# A nanobody on the acidic face of an acyl carrier protein

## The starting design and how it sat

The target was the acyl carrier protein of *Cellulomonas wangsupingiae*, or possibly one domain of it. Proteins of this family carry growing acyl chains on a flexible arm attached to a conserved serine. The binder was a nanobody of 117 residues. Every structure and outcome described here was a prediction model's reading of the interface, not a laboratory measurement.

Target sequence: MDEVEVKVRTTLARVVPPGVDVPALPADADLVEDVGLDSLRVVALLTGIEDELGVECEPDLLDEPGRRSVRALVEHLSPLVADARGDAARAAGTGDDALRSATVEAEPLVR

Starting nanobody: QVQLQESGGGLVQAGGSLRLSCKASGITFSIRRMTWYRQAPGKERELVALIYSGGSTLTVDSVKGRFTISRDNVQNTVYLEMNNLKPEDTAVYYCNARDFSLRRDYWGQGTQVTVSS

A model of the two together, with the target as the first chain:
């Protein structure tokens, strides 16, 4: 099971028009032409994916036919997720940075 | 404590312009995507525009060509320049920033924009 694909499909389920069966959706289906995402739903999909995966997407990610499928999204996102997980691990410092952040939450912070 | 503070709202006649600002303070993480939302009375909050840390933007169709989002990464401030305002733009405007490492959203308290006909 591809974890990135699971999260993409979970996010997609929240943004598709009524009646779309995301679990059954072929990975190659074009999300604009076949599924019918309008521009607002595309933005909602992108921001939802960014929120779930901890990455910034390219703003034109869903512009090109043939690059607007679940498979294409997973291929584009997987390297970004791997990089973000490396950065998050360094920021957390195996828990140390997260502890420091929680410890100073109540104060205005200096640079 | 991380805080977002919107400013620049007010009352303006249709066809007028306003420039909203959202300043982030108390930041302990790199600010990435920043987003403007709005909520009119009796309606759900809706996305208006967003800007990525690298400066790329997305703007919803209903305000495309009229609203421009920009940012100053040195001052941790995002702007929404609103031109040719219409009564349907009347709403409370909120800015949002997300700490992607901690998966935590921060919201401002909002600034009222009222466009009279």
């Amino acid at each position: 099971m591809d974890e990135v694909e699971v999260k993409v499909r979970t996010t997609l389920a929240r943004v598709v028009p009524p009646g779309v069966d995301v679990p059954a959706l072929p990975a190659d289906a074009d999300l604009v032409e076949d599924v019918g995402l309008d521009s607002l739903r595309v933005v909602a999909l992108l921001t939802g994916i960014e929120d779930e995966l901890g990455v910034e997407c390219e703003p034109d990610l869903l512009d090109e036919p043939g690059r607007r499928s679940v498979r294409a999204l997973v291929e584009h996102l997987s390297p970004l997720v791997a990089d973000a997980r490396g950065d998050a691990a360094r920021a957390a410092g195996t828990g140390d940075d997260a502890l420091r952040s929680a410890t100073v939450e109540a104060e205005p912070l200096v640079r | 404590q991380v805080q977002l503070q919107e400013s620049g709202g007010g009352l303006v006649q249709a066809g007028g312009s306003l420039r909203l600002s959202c300043k982030a303070s108390g930041i302990t993480f790199s600010i990435r995507r920043m987003t403007w939302y709005r909520q009119a009375p009796g309606k759900e909050r809706e996305l208006v525009a967003l800007i990525y840390s690298g400066g790329s933007t997305l703007t919803v169709d209903s305000v495309k060509g009229r609203f421009t989002i920009s940012r100053d990464n040195v001052q941790n401030t995002v702007y929404l320049e609103m031109n040719n305002l219409k009564p349907e733009d009347t709403a409370v405007y909120y800015c949002n920033a997300r700490d992607f490492s901690l998966r935590r959203d921060y919201w401002g308290q909002g600034t009222q924009v009222t466009v009279s006909s």

Residues were numbered sequentially along each chain, not by an antibody scheme.

The nanobody sat on a strongly acidic surface of the target. In CDR1, R32 hydrogen-bonded to the backbone of target G54 and lay against E56, while R33 formed salt bridges with E50 and D51. In CDR2, Y52 rested on E50, E56 and P59, and S53 hydrogen-bonded to E56. L58 covered V43 and P59. In CDR3, R98 paired with D51 and R103 with E52, while F100 lay over G54 and V55. Positive charge therefore met the acidic residues, and greasy side chains met the few nonpolar patches between them.

## CDR1 and CDR2 around G54 and E56

The first mutant was R32K + S53R. R32 reached the backbone of G54 and leaned on E56; S53 hydrogen-bonded to E56 through both its backbone and its side chain. Predicted affinity fell, and the mutant was set aside. The model gave no placement reliable enough to show new contacts. Since both new residues were positively charged beside acidic ones, charge alone did not account for the loss; the bulk of R53 was one possible cause.

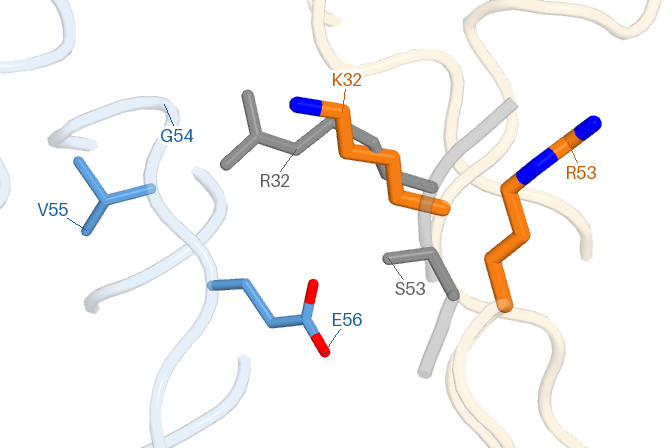
Close-up of R32K + S53R, with the old side chains in gray, the new ones in orange, and target residues G54, V55 and E56 in blue. The close-ups each come from a single predicted structure, whose polar contacts are dashed; the description keeps to bonds found in a majority of the models.

## CDR3 beside D51 and V55

The next mutant, R98E + R104K, was built on the unchanged parent. R98 held D51 by a salt bridge and also hydrogen-bonded to its backbone, whereas R104 had no lasting contact with the target. The outcome was a large fall in predicted affinity, so the parent stayed. No dependable new contacts could be read. The likeliest reason was the reversed charge at position 98, which would have set E98 against the acidic D51, though the two changes were not separated.

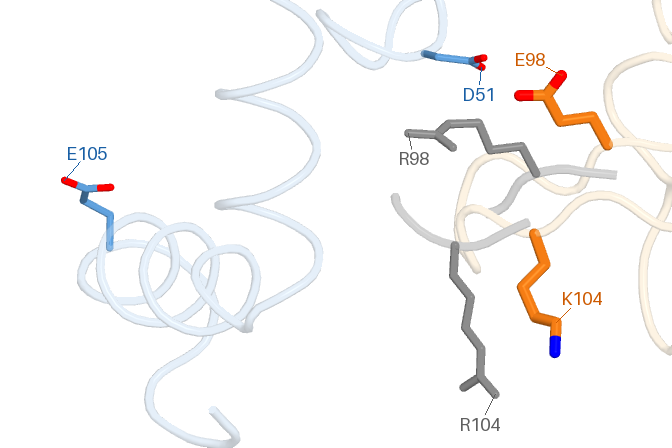
Close-up of R98E + R104K, with target residues D51 and E105.

F100L was a single change at the CDR3 residue that covered G54 and V55. Predicted affinity fell here too, and the parent was kept. The leucine's own contacts could not be established. Leucine kept the greasy character of phenylalanine but lost the aromatic ring and brought nothing polar in exchange, which may have been the cost.

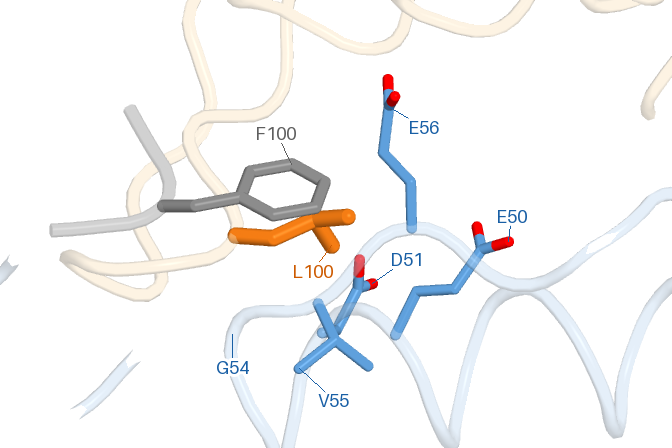
Close-up of F100L, laid onto the earlier design's pose, with target residues E50, D51, G54, V55 and E56.

## CDR2 and R33 along E50, E56 and P59

S53R was then made alone, replacing the serine that hydrogen-bonded to E56. Predicted affinity fell by a large margin, further than in the double mutant with R32K, and the parent remained in place. The model again left the arginine's position unsettled. The change was thus harmful in its own right, even with an acidic partner nearby, probably because arginine was much larger than serine.

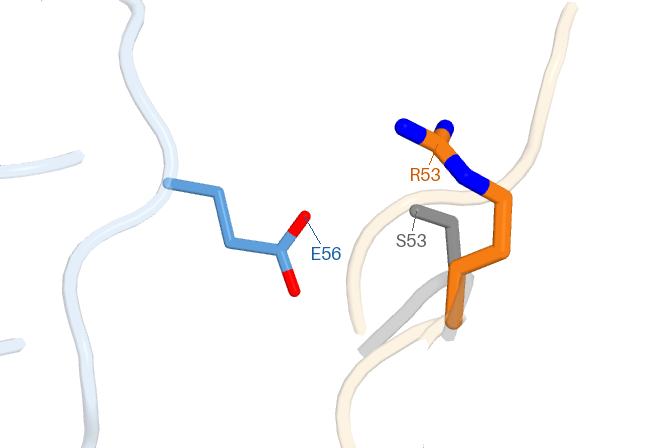
Close-up of S53R, with target residue E56.

Y52F + T57S altered two other CDR2 positions. Y52 hydrogen-bonded to E50 and lay against E50, E56 and P59; T57 made only slight contact with P59. The mutant dropped far below the parent in predicted affinity and was not carried forward. Its interface could not be read with confidence. Phenylalanine lacked the hydroxyl needed for the bond to E50, a plausible cause, but T57S had changed at the same time.

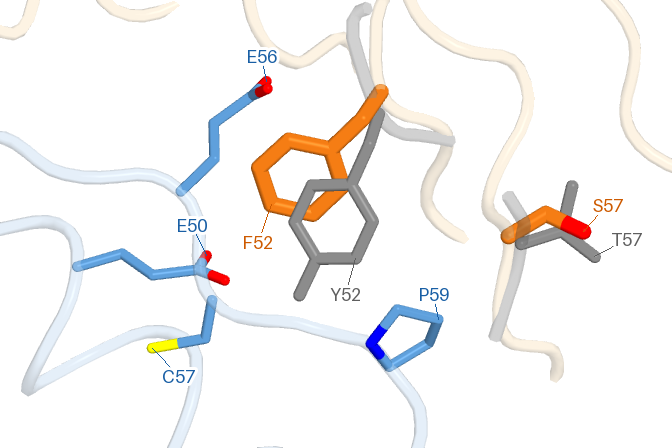
Close-up of Y52F + T57S, laid onto the earlier design's pose, with target residues E50, E56, C57 and P59.

R33Q + S53D touched both CDR1 and CDR2. R33 rested on T47, formed salt bridges with E50 and D51, and hydrogen-bonded to E56 through its backbone; S53 also bonded to E56. Predicted affinity fell heavily, leaving the parent as it was. No trustworthy arrangement emerged for the new residues. Together the changes removed a positive charge and added a negative one on an acidic surface, which probably worked against the pair.

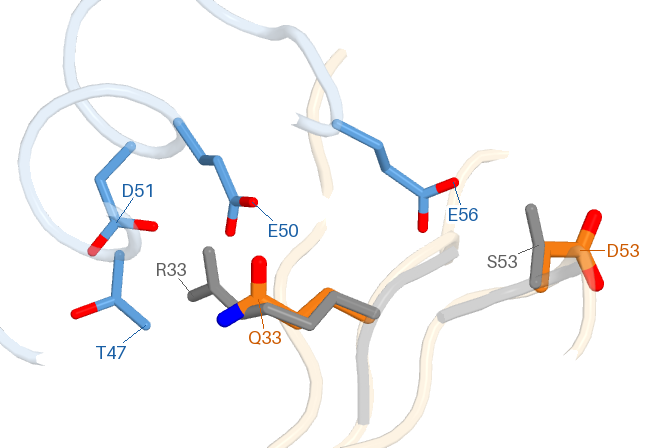
Close-up of R33Q + S53D, laid onto the earlier design's pose, with target residues T47, E50, D51 and E56.

Y52F + S53R combined two changes already seen in other mutants. It replaced the tyrosine that bonded to E50 and the serine that bonded to E56. Once more there was a large drop in predicted affinity, and the parent held. The new contacts stayed unresolved. The bulk of R53 may have been enough to explain the loss, since S53R had been costly alone; any share due to F52 could not be told apart.

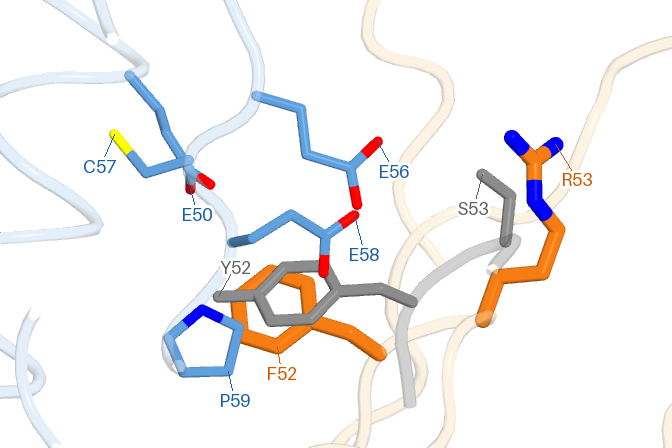
Close-up of Y52F + S53R, with target residues E50, E56, C57, E58 and P59.

Y52S + L58F changed the same tyrosine and its neighbor in the interface, L58, which lay against V43 and P59. This time predicted affinity rose, and the double mutant became the new parent. The nanobody resettled on the target. S52 hydrogen-bonded to E58, and F58 lay against S39 and V43. L50 now met P59, S56 bonded to E58, and F100 touched E56, while R32 left E56 and R33 lost T47 and its salt bridge with D51. The larger aromatic surface of F58 may have helped, but the gain belonged to the pair.

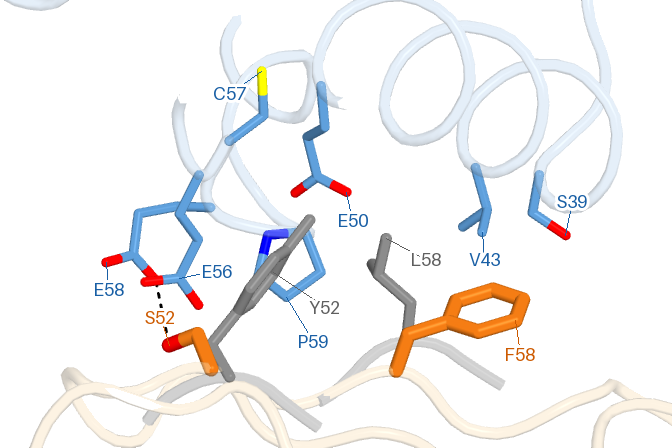
Close-up of Y52S + L58F, with target residues S39, V43, E50, E56, C57, E58 and P59.

On this new parent, S53D + G54D placed two acidic residues side by side. S53 still bonded to E56, and the binder's G54 just grazed E58. Predicted affinity fell far below the parent, which was retained. The model did not settle on a reliable interface. Repulsion between the added negative charges and the target's E56 and E58 was the simplest explanation.

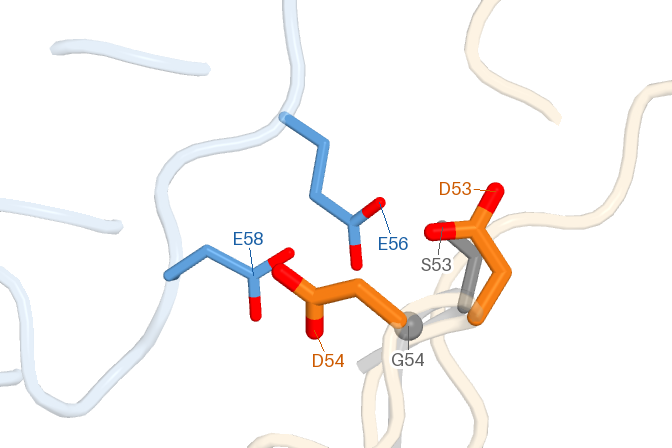
Close-up of S53D + G54D, laid onto the earlier design's pose, with target residues E56 and E58.

## CDR3 and the edge of CDR2

T57S + F100N came next. T57 had slight contact with P59, and F100 lay against E50, V55 and E56. Predicted affinity rose, and both changes were carried forward. S57 kept the same light touch on P59, while N100 had no lasting contact at all. Elsewhere R32 regained E56 and R33 regained T47, but R103 lost its hydrogen bond to the backbone of D51. The direct contacts did not explain the gain; a polar residue may simply have suited these acidic surroundings better than a greasy ring.

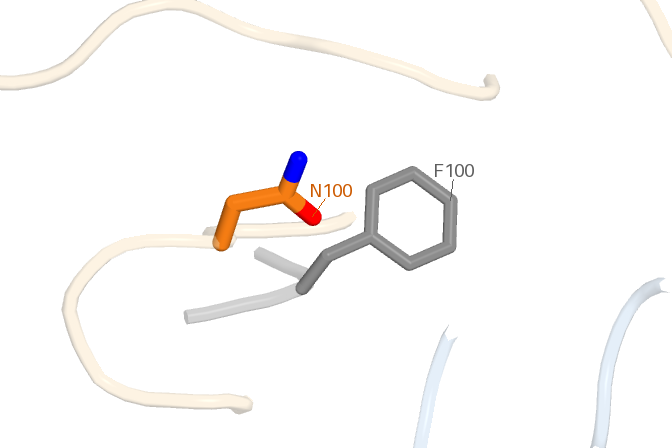
Close-up of F100N, with the old binder laid onto the new pose and no target residue close enough to be drawn.

R98G + L102I was made on the updated parent. R98 held its salt bridge with D51, while L102 had no stable contact with the target. The result was a large loss of predicted affinity, and the parent was unchanged. New contacts could not be assigned. Glycine had no side chain with which to pair with D51, a likely cause, although L102I was not tested separately.

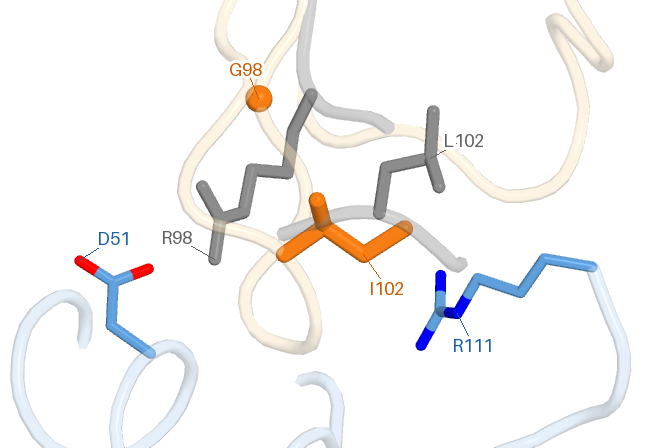
Close-up of R98G + L102I, laid onto the earlier design's pose, with target residues D51 and R111.

## Positions 52, 58 and 33

S52V + F58M replaced the serine bonded to E58 and the phenylalanine resting on S39, L40 and V43. Predicted affinity stayed about level, so the parent was kept. After a shift in placement, V52 lay against E56 and P59, and M58 against P59. R33 exchanged its packing on T47 for a hydrogen bond to the same residue, R98 also reached T47, and N100 bonded to D51. The new nonpolar contacts may have offset those given up.

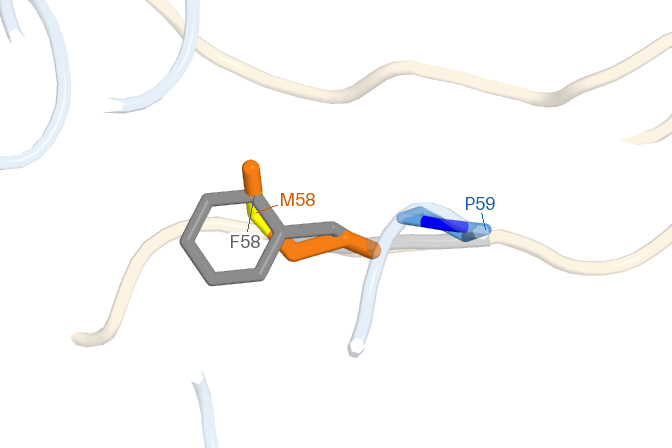
Close-up of F58M, with the old binder laid onto the new pose and target residue P59.

R33Y + L102D changed the arginine that rested on T47 and paired with E50, together with a CDR3 leucine that had no firm contact. Predicted affinity fell by a large margin, and the mutant was dropped. Y33 nonetheless lay against L46, T47 and P59, and its side chain hydrogen-bonded to E50 and to the backbone of C57. R32 formed salt bridges with E50 and E58 and bonded to the backbone of C57. S53 lost its bonds to E56, and S56 left P59; D102 touched nothing firmly. These contacts did not clearly explain so large a fall, though the net loss of positive charge may have contributed.

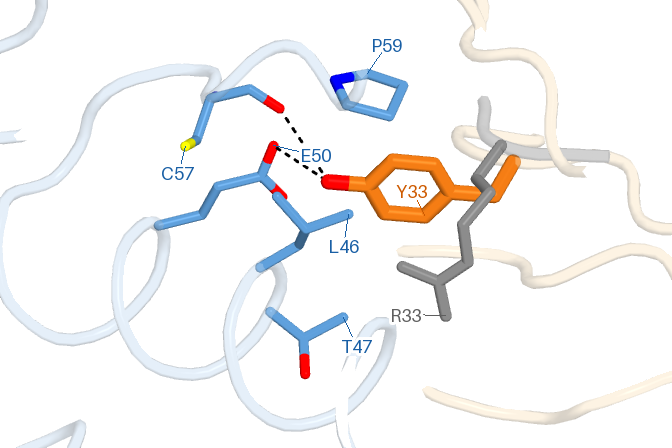
Close-up of R33Y, with the old binder laid onto the new pose and target residues L46, T47, E50, C57 and P59.

## The polar stretch of CDR2, with R33 and R103

S56D + S57K exchanged two neighboring serines for charged residues. S56 hydrogen-bonded to E58 and lay against P59, while S57 only brushed P59. Predicted affinity dropped sharply, and the parent stayed. The altered loop had no dependable placement. D56 would have brought a negative charge toward E58, a likely penalty, but the effect of K57 could not be separated from it.

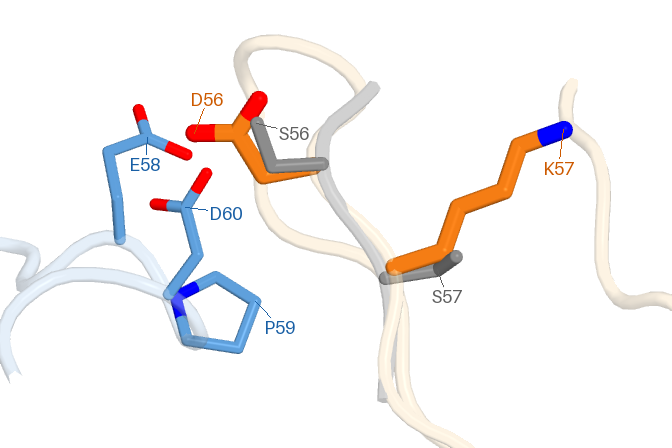
Close-up of S56D + S57K, laid onto the earlier design's pose, with target residues E58, P59 and D60.

S53R was also made alone on this later parent, where S53 still bonded to E56 through both backbone and side chain. The fall in predicted affinity was again large, and the change was rejected. The arginine's contacts remained unclear. The surrounding sequence had changed since the earlier test, yet the outcome had not, consistent with a site too confined for a long side chain.

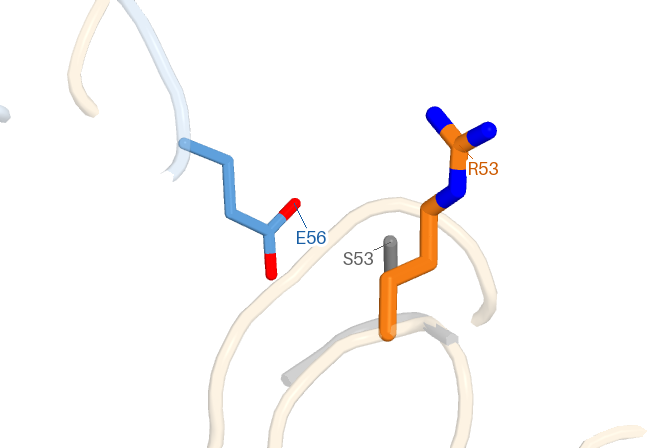
Close-up of S53R on the later parent, with target residue E56.

R33S + S52D removed the arginine that rested on T47 and paired with E50, and replaced the serine bonded to E58. Predicted affinity fell greatly, so nothing was carried forward. No reliable contacts could be described. As with R33Q + S53D, the pair exchanged positive charge for negative on an acidic surface, a probable reason for the loss.

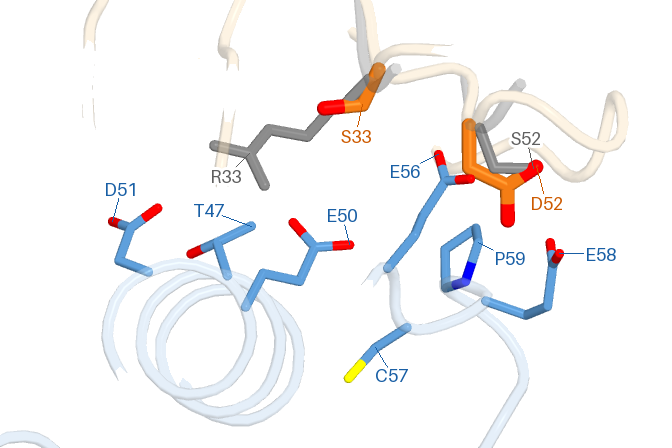
Close-up of R33S + S52D, laid onto the earlier design's pose, with target residues T47, E50, D51, E56, C57, E58 and P59.

S53D + F58L altered the serine bonded to E56 and the phenylalanine resting on S39, L40 and V43. Predicted affinity fell, though less severely, and the parent was retained. D53 now stood near E56 with the same negative charge, while L58 lay against V43 and P59. L47 reached L40, L50 reached V43 and S52 reached P59, but R33 lost its packing on T47 and S56 left P59. Repulsion at E56 probably outweighed the added nonpolar contacts.

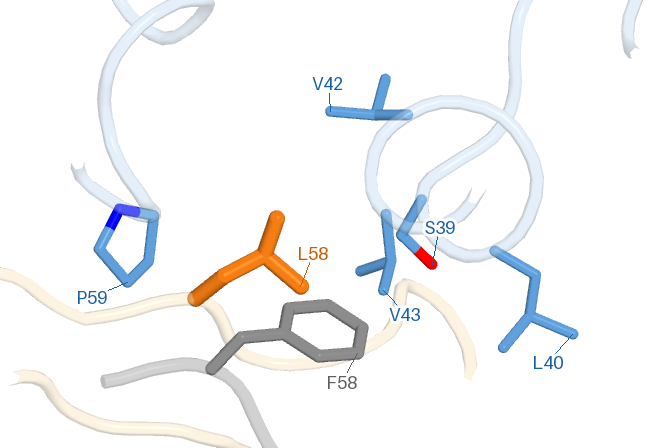
Close-up of F58L, with target residues S39, L40, V42, V43 and P59.

R33N + R103G removed two arginines. R33 rested on T47 and paired with E50; R103 had only light contact with D51, E52, G54 and E105. A large fall in predicted affinity followed, and the parent survived. The model offered no firm view of the new interface. Loss of positive charge was the likely cause, without showing which arginine mattered more.

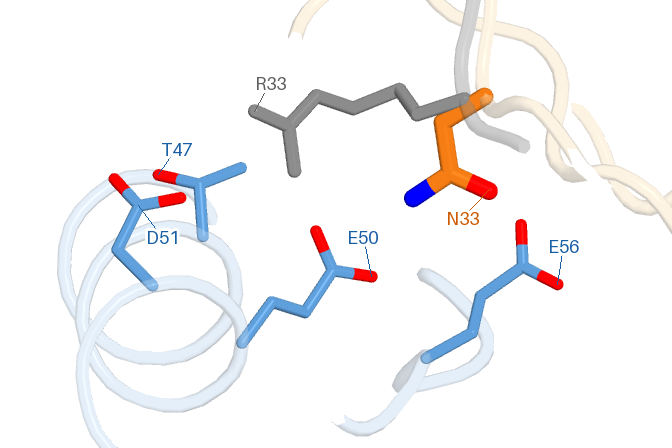
Close-up of R33N, laid onto the earlier design's pose, with target residues T47, E50, D51 and E56.

## Position 50 in CDR2

L50M was a single change at a CDR2 leucine that lay against P59. Predicted affinity rose by a large margin, and the mutant became the parent. M50 now lay against V43, L46 and P59. As the nanobody shifted, L47 reached V43, F58 gained P59 but left S39, and S56 left P59. R33 exchanged its packing on T47 for a hydrogen bond there. Methionine's longer, flexible, nonpolar side chain probably suited this greasy patch better than leucine.

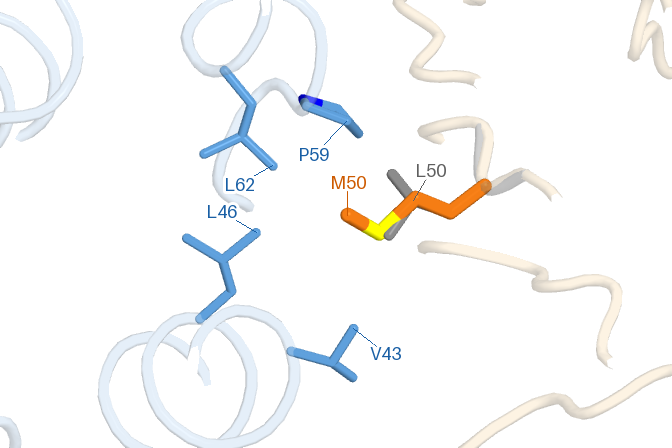
Close-up of L50M, with the old binder laid onto the new pose and target residues V43, L46, P59 and L62.

This was the best design of the series. It carried L50M, Y52S, T57S, L58F and F100N, and its predicted affinity was far above that of the starting nanobody.

Best design: QVQLQESGGGLVQAGGSLRLSCKASGITFSIRRMTWYRQAPGKERELVAMISSGGSSFTVDSVKGRFTISRDNVQNTVYLEMNNLKPEDTAVYYCNARDNSLRRDYWGQGTQVTVSS

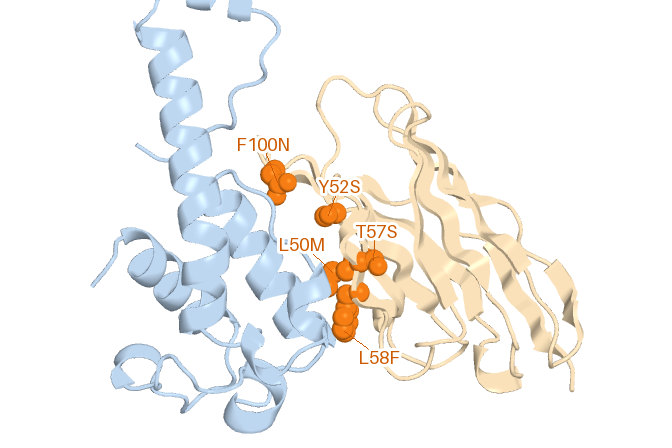
The whole final complex, with the target in pale blue, the binder in pale orange, and the side chains that differ from the start as orange spheres.

## What this target wants from a binder

The predictions favored positive charge facing the target's acidic residues. In the best design, R33 paired with E50, R98 with D51 and R103 with E52, while R32 bonded to the backbone of G54. Every replacement tried at R33 and R98 accompanied a large predicted loss, but always alongside another change. The evidence for R103 and R32 was thinner, since each was altered only once, in company.

Position 53 favored a small, neutral, polar residue. Serine bonded to E56, whereas arginine was costly alone on two different parents, and aspartate appeared only in mutants that fell. Serine also served at position 56, where it bonded to D60 in the best design.

The patch formed by V43, L46 and P59 favored nonpolar side chains. Methionine at position 50 had the clearest support, having been tested alone. Phenylalanine at 58 rose together with Y52S; methionine there, paired with S52V, was about as good. Position 52 accepted serine or valine in those pairs, while phenylalanine and aspartate appeared only in losing combinations.

At position 100, asparagine was favored, though only together with T57S. Above all, the predictions advised against adding acidic residues to this face of the binder, against giving up its arginines, and against bulk at position 53.